# Designing a nanobody against a FeoA-like protein

The target is the ferrous iron transporter FeoA-like domain-containing protein of a Planctomycetaceae bacterium.

Target sequence: MPVSDQLKPEDNIMPAPLSTFRSGQVVCESLTGEGPEVVRLKRMGICSGRRIDVIQTGDPMILGVVGTRLGISRKLASRVLVSLAETTATDPPPQ

Starting nanobody, numbered sequentially along its chain: QVQLQESGGGLVQPGGSLRLSCAASGFTVSDNYMNWVRQAPGEGREWVSSILSEDGLEYYADSVKGRFTIARDNVKNTLYLLMDSLKSDDTAVYYCARAPPDADNPYAYVKSWGQGTQVTVSS

A model of the two together, with the target as the first chain:
């Protein structure tokens, strides 16, 4: 990575645990760990490629997944690795 | 002044092992979300592994899980990537990347990159 170039926002975005996000739309990259916690996350619809809205941070975190609001613990959220979703272009307000 | 300096790359045969180091100065490794990222010739960047400051939780891309181990030494302020069972697909420049806490999205944005170290796995 050239150090002298002005960095683009998307060039510096890394996957991070869902538990570290406060708001915005993210995409599930993977689940870490084993056993019933991973099974529970998949049953809630949290799997690779899933778009997740972080509605409220905290413990529990409040998420939007496939049109449904879910509360999950911060510990469970730390098992979900996410990246920021591509921002949908917003139309400018009409005059 | 924040600096990240990678070392430990080289030429290795498939199945071999390497240990990459990232010496850090100007910040404390354990206070940051630290990442390894690689870039193969002609390809975009691929996230490899991370370690979270608060819990010490380790995260791995599926392509490296079970073969690579991320570690840190807080006394030496150094991040490591222990690479085992290397494959030709692991050939890339490996970068150390720092994401300090950010009030809006504390661990999503990298603020500092090293210059990279070349890993070449030749059959």
């Amino acid at each position: 990575m050239p150090v002298s170039d002005q960095l683009k926002p998307e060039d510096n975005i890394m996957p991070a645990p869902l538990s570290t996000f406060r708001s915005g739309q993210v995409v599930c990259e993977s689940l870490t760990g084993e056993g019933p916690e991973v099974v529970r996350l998949k049953r809630m619809g949290i799997c690779s490629g899933r778009r997740i809205d972080v509605i409220q941070t905290g413990d529990p975190m409040i998420l939007g997944v496939v049109g449904t609001r879910l509360g999950i613990s911060r510990k469970l959220a730390s098992r979900v690795l996410v990246s920021l979703a591509e921002t949908t272009a917003t139309d400018p307000p009409p005059q | 002044q924040v600096q990240l300096q990678e070392s430990g790359g080289g030429l290795v045969q498939p199945g071999g092992s390497l240990r990459l180091s990232c010496a850090a100065s100007g910040f404390t490794v354990s206070d940051n979300y630290m990442n390894w990222v690689r870039q193969a010739p002609g390809e975009g960047r691929e996230w490899v592994s991370s370690i979270l400051s608060e819990d010490g939780l380790e995260y791995y891309a599926d392509s490296v899980k079970g073969r690579f181990t991320i570690a840190r030494d807080n006394v030496k302020n150094t991040l490591y990537l222990l690479m085992d069972s290397l494959k030709s697909d692991d050939t890339a420049v490996y970068y150390c990347a720092r994401a300090p806490p950010d009030a809006d999205n504390p661990y999503a944005y990298v603020k500092s990159w090293g210059q990279g170290t070349q890993v070449t796995v030749s059959s």

Every structure and binding outcome here is computed, and none is measured.

## 1. Positions 57, 108 and 110

The binder's Leu57 grazes target Ser78, while its Ala108 and Val110 form backbone hydrogen bonds with target Met14 and Asn12, respectively. Does putting phenylalanine in place of Leu57, arginine in place of Ala108 and threonine in place of Val110 leave binding unchanged?

No, predicted binding goes down. No reliable pose emerges, but the changes may disturb that backbone pairing.

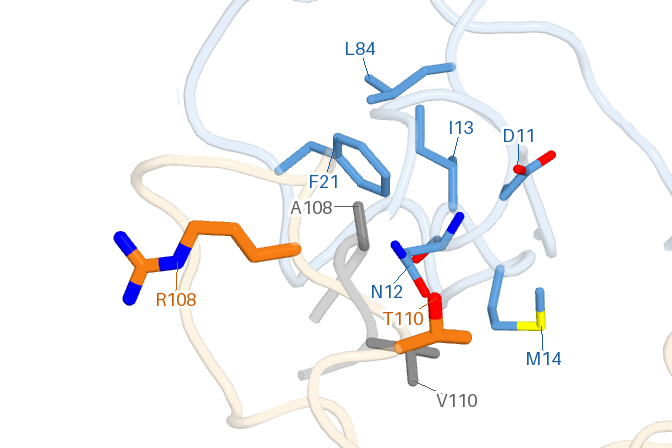
Arg108 and Thr110 (orange, old side chains gray) overlaid near target Asn12 and Met14 (blue). In every panel, a dashed line is a polar contact in that particular model; the text goes by what most predictions agree on, which may be fewer bonds.

## 2. Positions 35, 57, 59 and 105

This mutant has aspartate in place of both Asn35 and Tyr59, tryptophan in place of Leu57 and tyrosine in place of noncontacting Asn105. Asn35 touches target Met14, and Tyr59 lies against target Pro17, Thr32 and Leu81. Does the grip weaken or strengthen?

It is predicted to weaken greatly, with no dependable pose. Charges beside hydrophobic target residues are plausibly costly.

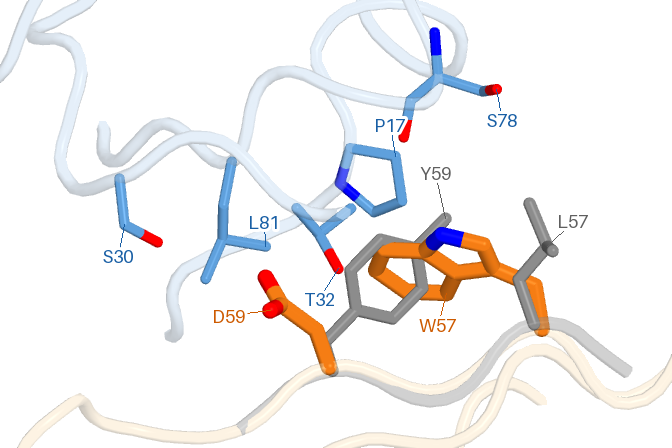
Asp59 and Trp57 overlaid near target Pro17, Ser78 and Leu81.

## 3. Positions 103, 107 and 110

Binder Ala103 hydrogen-bonds to target Arg22, and Tyr107 rests on target Thr20. What comes of serine in place of Ala103, asparagine in place of Tyr107 and threonine in place of Val110?

A predicted reduction in binding. The pose is uncertain, though greater polarity may cost nonpolar packing.

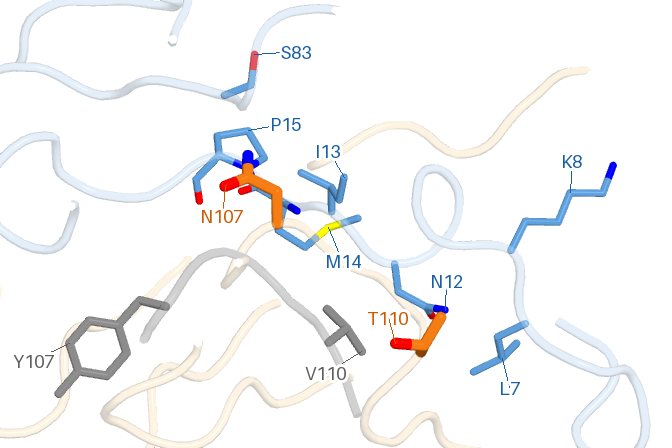
Asn107 and Thr110 overlaid near target Asn12, Ile13 and Met14.

## 4. Positions 35, 57 and 109

Binder Tyr109 leans on target Ile13. Is binding unchanged with leucine in place of Tyr109, glutamine in place of Asn35 and phenylalanine in place of Leu57?

No, computed binding falls sharply. Without a trustworthy pose, crowding of target Met14 by the longer glutamine is only a guess.

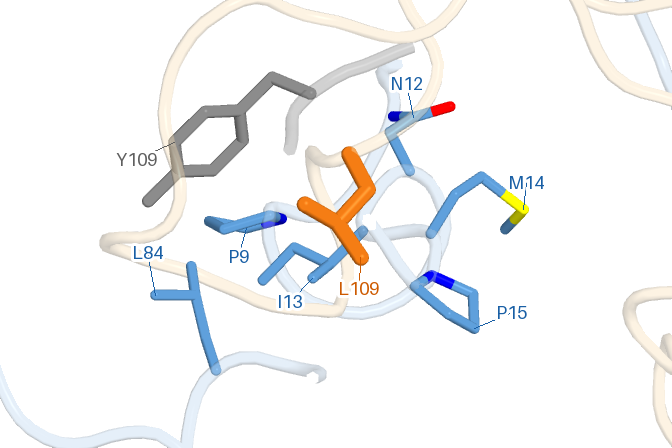
Leu109 overlaid near target Ile13 and Met14.

## 5. Positions 52, 55 and 109

Binder Leu52 skims target Pro17 and Thr20, and Asp55 has no lasting contact. Do phenylalanine in place of Leu52, glutamate in place of Asp55 and arginine in place of Tyr109 weaken or strengthen the grip?

They strengthen the predicted grip, making this the running best. Phe52 settles against both target residues, perhaps because its ring covers more surface. Glu55 stays free and Arg109 touches only lightly, while a shifted pose gives binder Asp104 a salt bridge to target Arg22.

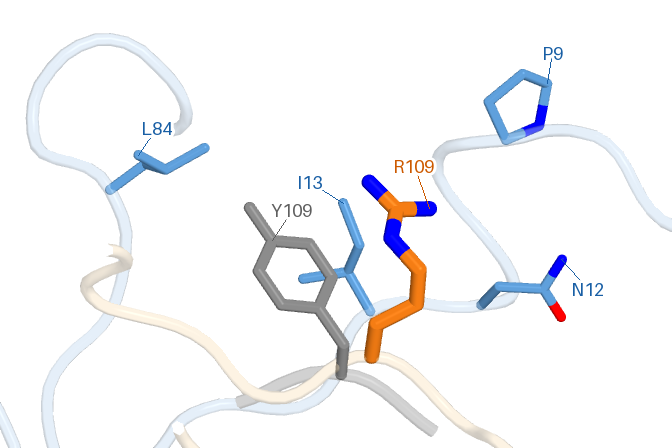
Arginine in place of Tyr109, near target Asn12 and Ile13.

## 6. Positions 52, 109 and 110

Binder Val110 nestles against target Asn12 and Met14. What follows from leucine in place of Val110, methionine in place of Phe52 and threonine in place of Arg109?

A large predicted loss, with no credible pose. Removing the ring or enlarging the valine could each spoil the fit.

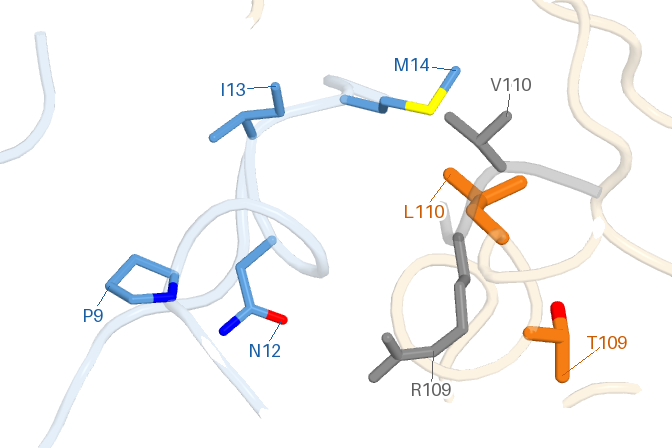
Leu110 and Thr109 near target Asn12, Ile13 and Met14.

## 7. Positions 33, 103, 107 and 108

Binder Tyr33 hydrogen-bonds to the backbone of target Pro15, and Tyr107 now touches target Ile13 and Leu84. Is binding unchanged with leucine in place of Tyr33, proline in place of Tyr107 and glycine in place of both Ala103 and Ala108?

No, predicted binding rises, and this becomes the running best. In a shifted pose, Leu33 meets target Ala16 and Pro17, Pro107 meets target Thr20 and Phe21, and Gly108 keeps its backbone bond. Compact nonpolar packing may outweigh losing the tyrosine's hydrogen bond and the salt bridge to target Arg22.

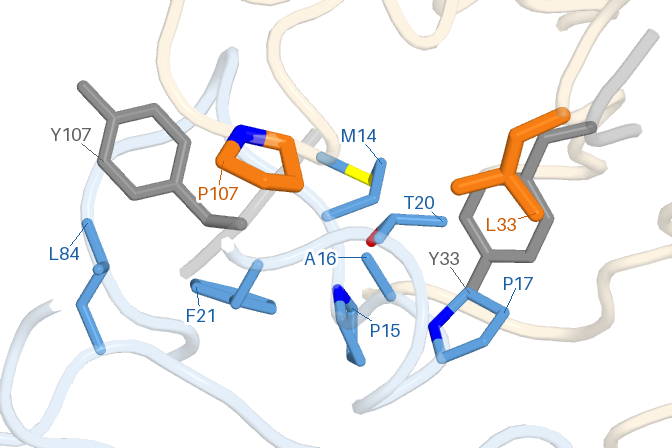
Leu33 and Pro107 near target Ala16, Pro17, Thr20 and Phe21.

## 8. Positions 33, 57 and 107

Binder Leu57 now rests on target Ser78. Does the grip weaken or strengthen with glutamate in place of Leu57, tyrosine in place of Leu33 and glycine in place of Pro107?

The modelled grip weakens greatly. Tyr33 regains its hydrogen bond, but Glu57 and Gly107 only brush the target, suggesting that the bond cannot repay lost packing.

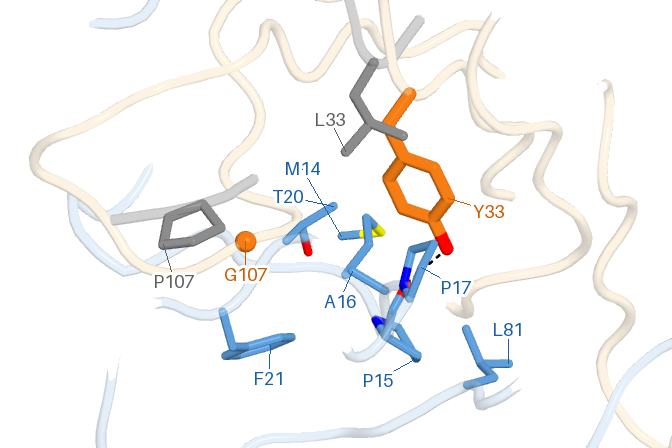
Tyr33 and Gly107 near target Pro15, Thr20 and Phe21.

## 9. Positions 33, 52 and 58

Binder Leu33 and Phe52 share target Pro17, and Glu58's backbone bonds to target Thr32. What results from glutamate in place of Leu33, glutamine in place of Phe52 and tyrosine in place of Glu58?

A steep drop in predicted binding. The pose is unresolved, but polar side chains probably suit that proline's nonpolar ring poorly.

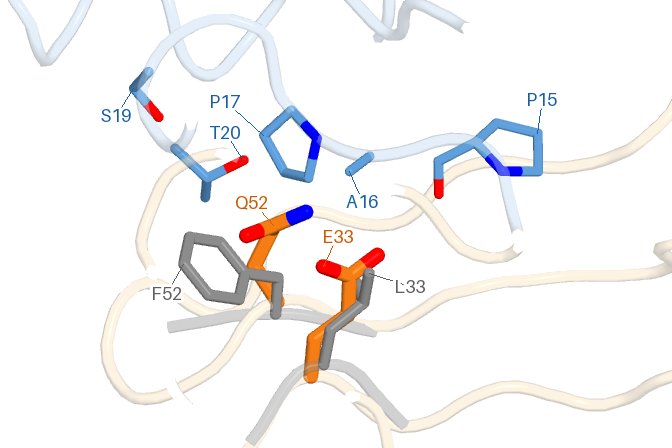
Gln52 and Glu33 overlaid near target Pro17 and Thr20.

## 10. Positions 99, 106 and 107

Binder Ala99 lacks a steady contact, and Pro106 touches target Leu84. Do isoleucine in place of Ala99, threonine in place of Pro106 and tyrosine in place of Pro107 leave binding unchanged?

Yes, predicted binding is about the same, so the running best stays. Tyr107 reaches target Phe21 and Leu84, and Glu55 forms a salt bridge with target Lys75. Such gains may offset binder Asn35 and Val110 leaving target Met14.

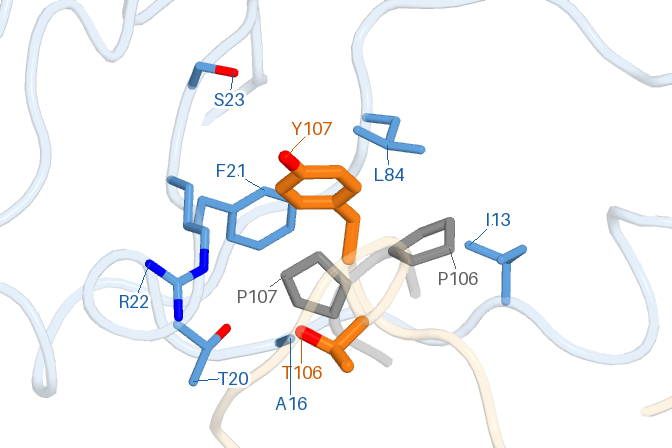
Tyr107 and Thr106 near target Thr20, Phe21 and Leu84.

## 11. Positions 57, 58 and 101

Binder Leu57 and Glu58 contact target Ser78 and Thr32, while Pro101 has no steady partner. Do isoleucine in place of Leu57, threonine in place of Glu58 and valine in place of Pro101 loosen or tighten the grip?

They tighten it in the prediction, giving a new running best. Ile57 touches lightly, Thr58 retains the backbone bond, and Val101 gains packing against target Thr20, a possible source of the benefit.

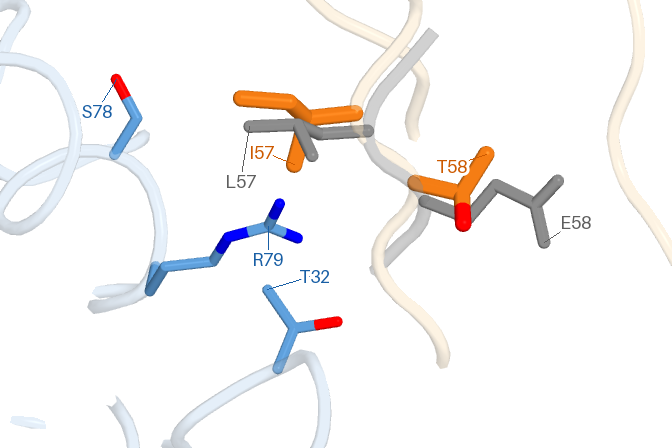
Ile57 and Thr58 near target Thr32, Ser78 and Arg79.

## 12. Positions 58, 108 and 109

Binder Gly108 pairs with the backbone of target Met14, and Arg109 lies against target Ile13. What is the outcome of glutamate in place of both Thr58 and Gly108, with phenylalanine in place of Arg109?

A large reduction in computed binding. Phe109 finds target Met14, but binder positions 108 and 110 lose their backbone bonds, which likely matters more.

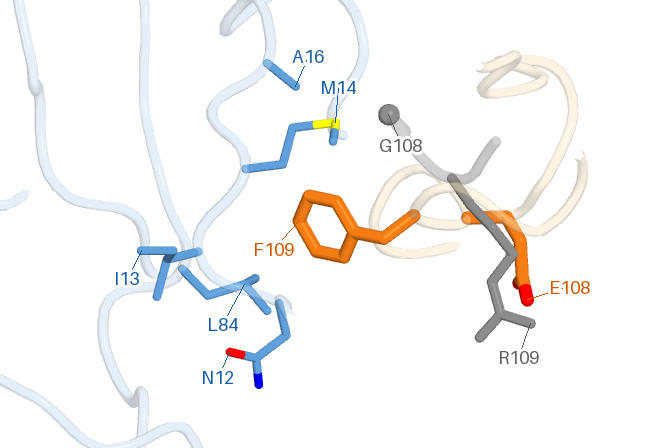
Phe109 and Glu108 near target Asn12, Ile13 and Met14.

## 13. Positions 35, 107, 108 and 110

Binder Asn35, Gly108 and Val110 all contact target Met14. Is binding unchanged with isoleucine in place of Asn35, tyrosine in place of Pro107, valine in place of Gly108 and threonine in place of Val110?

No, predicted binding drops steeply. Val108 pairs with target Asn12 instead and Thr110 makes only glancing contacts, suggesting that the CDR3 loop slips out of register.

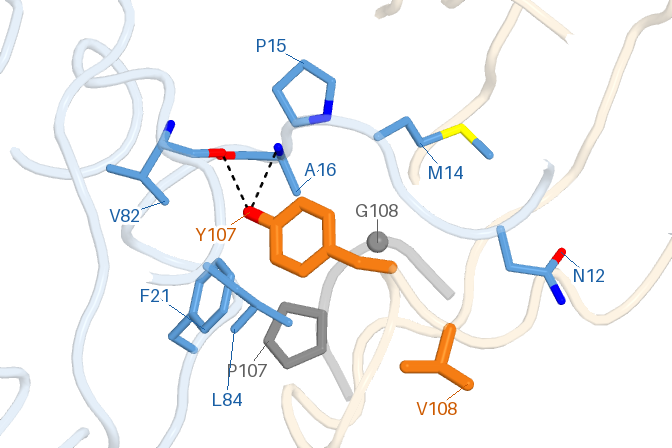
Tyr107 and Val108 near target Asn12 and Met14, with the earlier binder overlaid.

## 14. Positions 57, 59, 101 and 103

Binder Tyr59 hydrogen-bonds to the backbone of target Ser78, and Gly103 grazes target Arg22. Does the grip weaken or strengthen with histidine in place of both Ile57 and Val101, threonine in place of Tyr59 and glutamine in place of Gly103?

It is predicted to weaken severely, leaving no reliable pose. Threonine may be too short to replace the tyrosine's contacts.

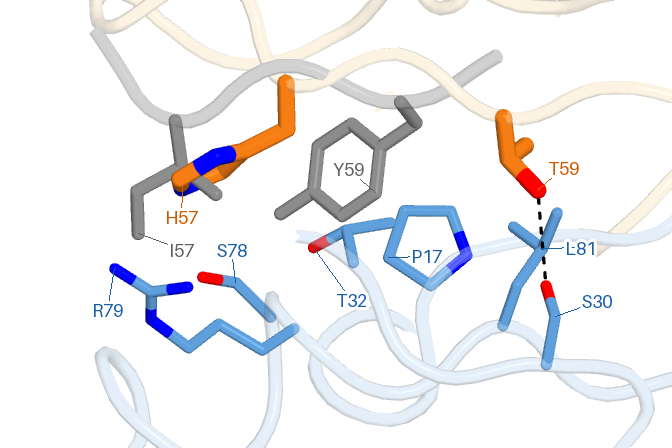
Thr59 and His57 near target Pro17, Thr32 and Ser78.

## 15. Positions 29, 57, 103 and 107

Binder Pro107 sits on target Thr20 and Phe21, and Val29 has no steady contact. What comes of isoleucine in place of Val29, leucine in place of Ile57, alanine in place of Gly103 and arginine in place of Pro107?

A large predicted loss. Arg107 forms a salt bridge with target Asp91, apparently too little to offset lost backbone bonds to target Met14 and Thr32.

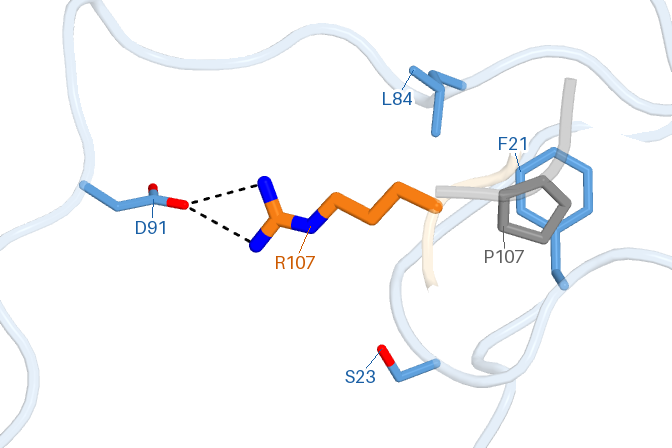
Arg107 near target Leu84 and Asp91, with the earlier binder overlaid.

## 16. Positions 53, 57 and 107

Binder Ser53 has no lasting contact, and Ile57 skims target Ser78. Do glycine in place of Ser53, leucine in place of Ile57 and tyrosine in place of Pro107 leave binding unchanged?

No, modelled binding goes down. Leu57 packs more closely, but Tyr107 rests only on target Leu84. Unlike in mutant 10, it misses target Phe21 and Gly108 loses its backbone bond, which may explain the difference.

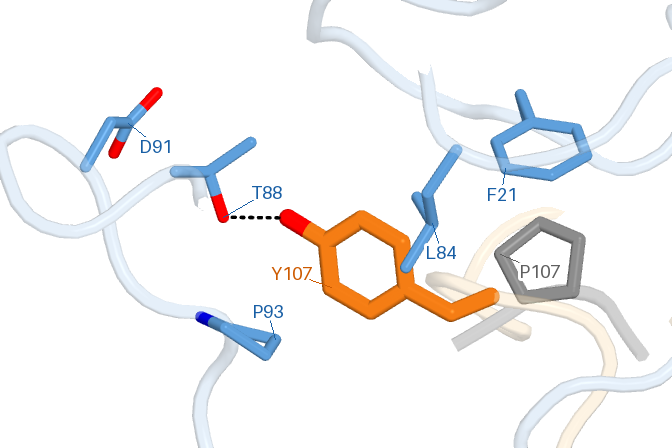
Tyr107 near target Phe21 and Leu84, with the earlier binder overlaid.

## 17. Positions 53, 58, 107 and 109

Binder Thr58 and Arg109 engage target Thr32 and Ile13. Does the grip weaken or strengthen with glycine in place of Ser53, glutamate in place of Thr58, asparagine in place of Pro107 and tyrosine in place of Arg109?

The predicted grip weakens greatly. Asn107 moves to target Leu84, Tyr109 disengages and Val110 loses its backbone bond, so a displaced loop is the likely cause.

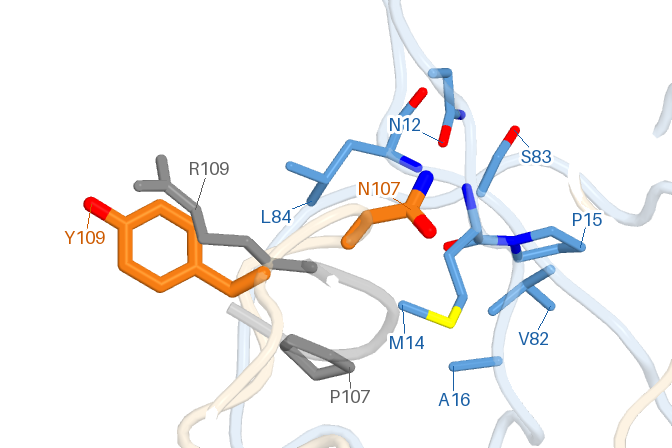
Asn107 and Tyr109 near target Asn12, Met14 and Leu84.

## What the target wants from a binder

The overall best is mutant 11, which also carries the changes from mutants 5 and 7. Its interface is confidently modelled, and it is predicted to bind far better than the starting nanobody.

Final sequence: QVQLQESGGGLVQPGGSLRLSCAASGFTVSDNLMNWVRQAPGEGREWVSSIFSEEGITYYADSVKGRFTIARDNVKNTLYLLMDSLKSDDTAVYYCARAPVDGDNPPGRVKSWGQGTQVTVSS

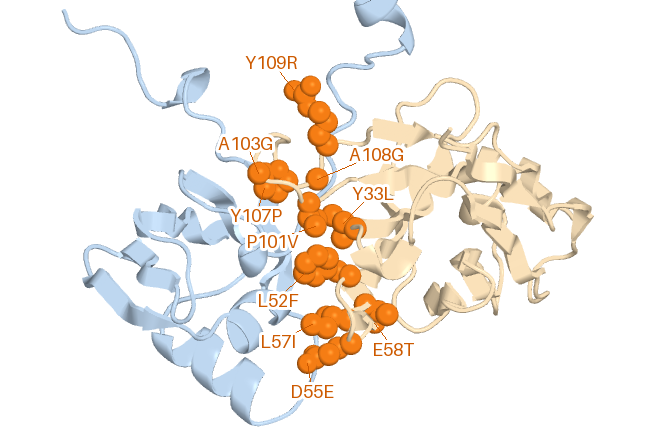
The final complex, with the target pale blue, the binder pale orange and changed side chains as orange spheres.

The predictions favor backbone pairing of binder Gly108 and Val110 with target Met14 and Asn12, while binder Asn35, Val37 and Trp47 surround the methionine. They also favor nonpolar cover for target Ala16, Pro17, Thr20 and Phe21, supplied by aliphatic Leu33 and Val101, aromatic Phe52 and compact Pro107. Binder Tyr59 contributes both a ring and a hydrogen bond.

Because the changes come in groups, individual preferences remain inferences. Still, the predictions argue for keeping Asn35, Tyr59 and Val110, and against anything larger than alanine at 108, strongly polar residues at 33, 52 or 107, and salt bridges gained at the expense of backbone pairing.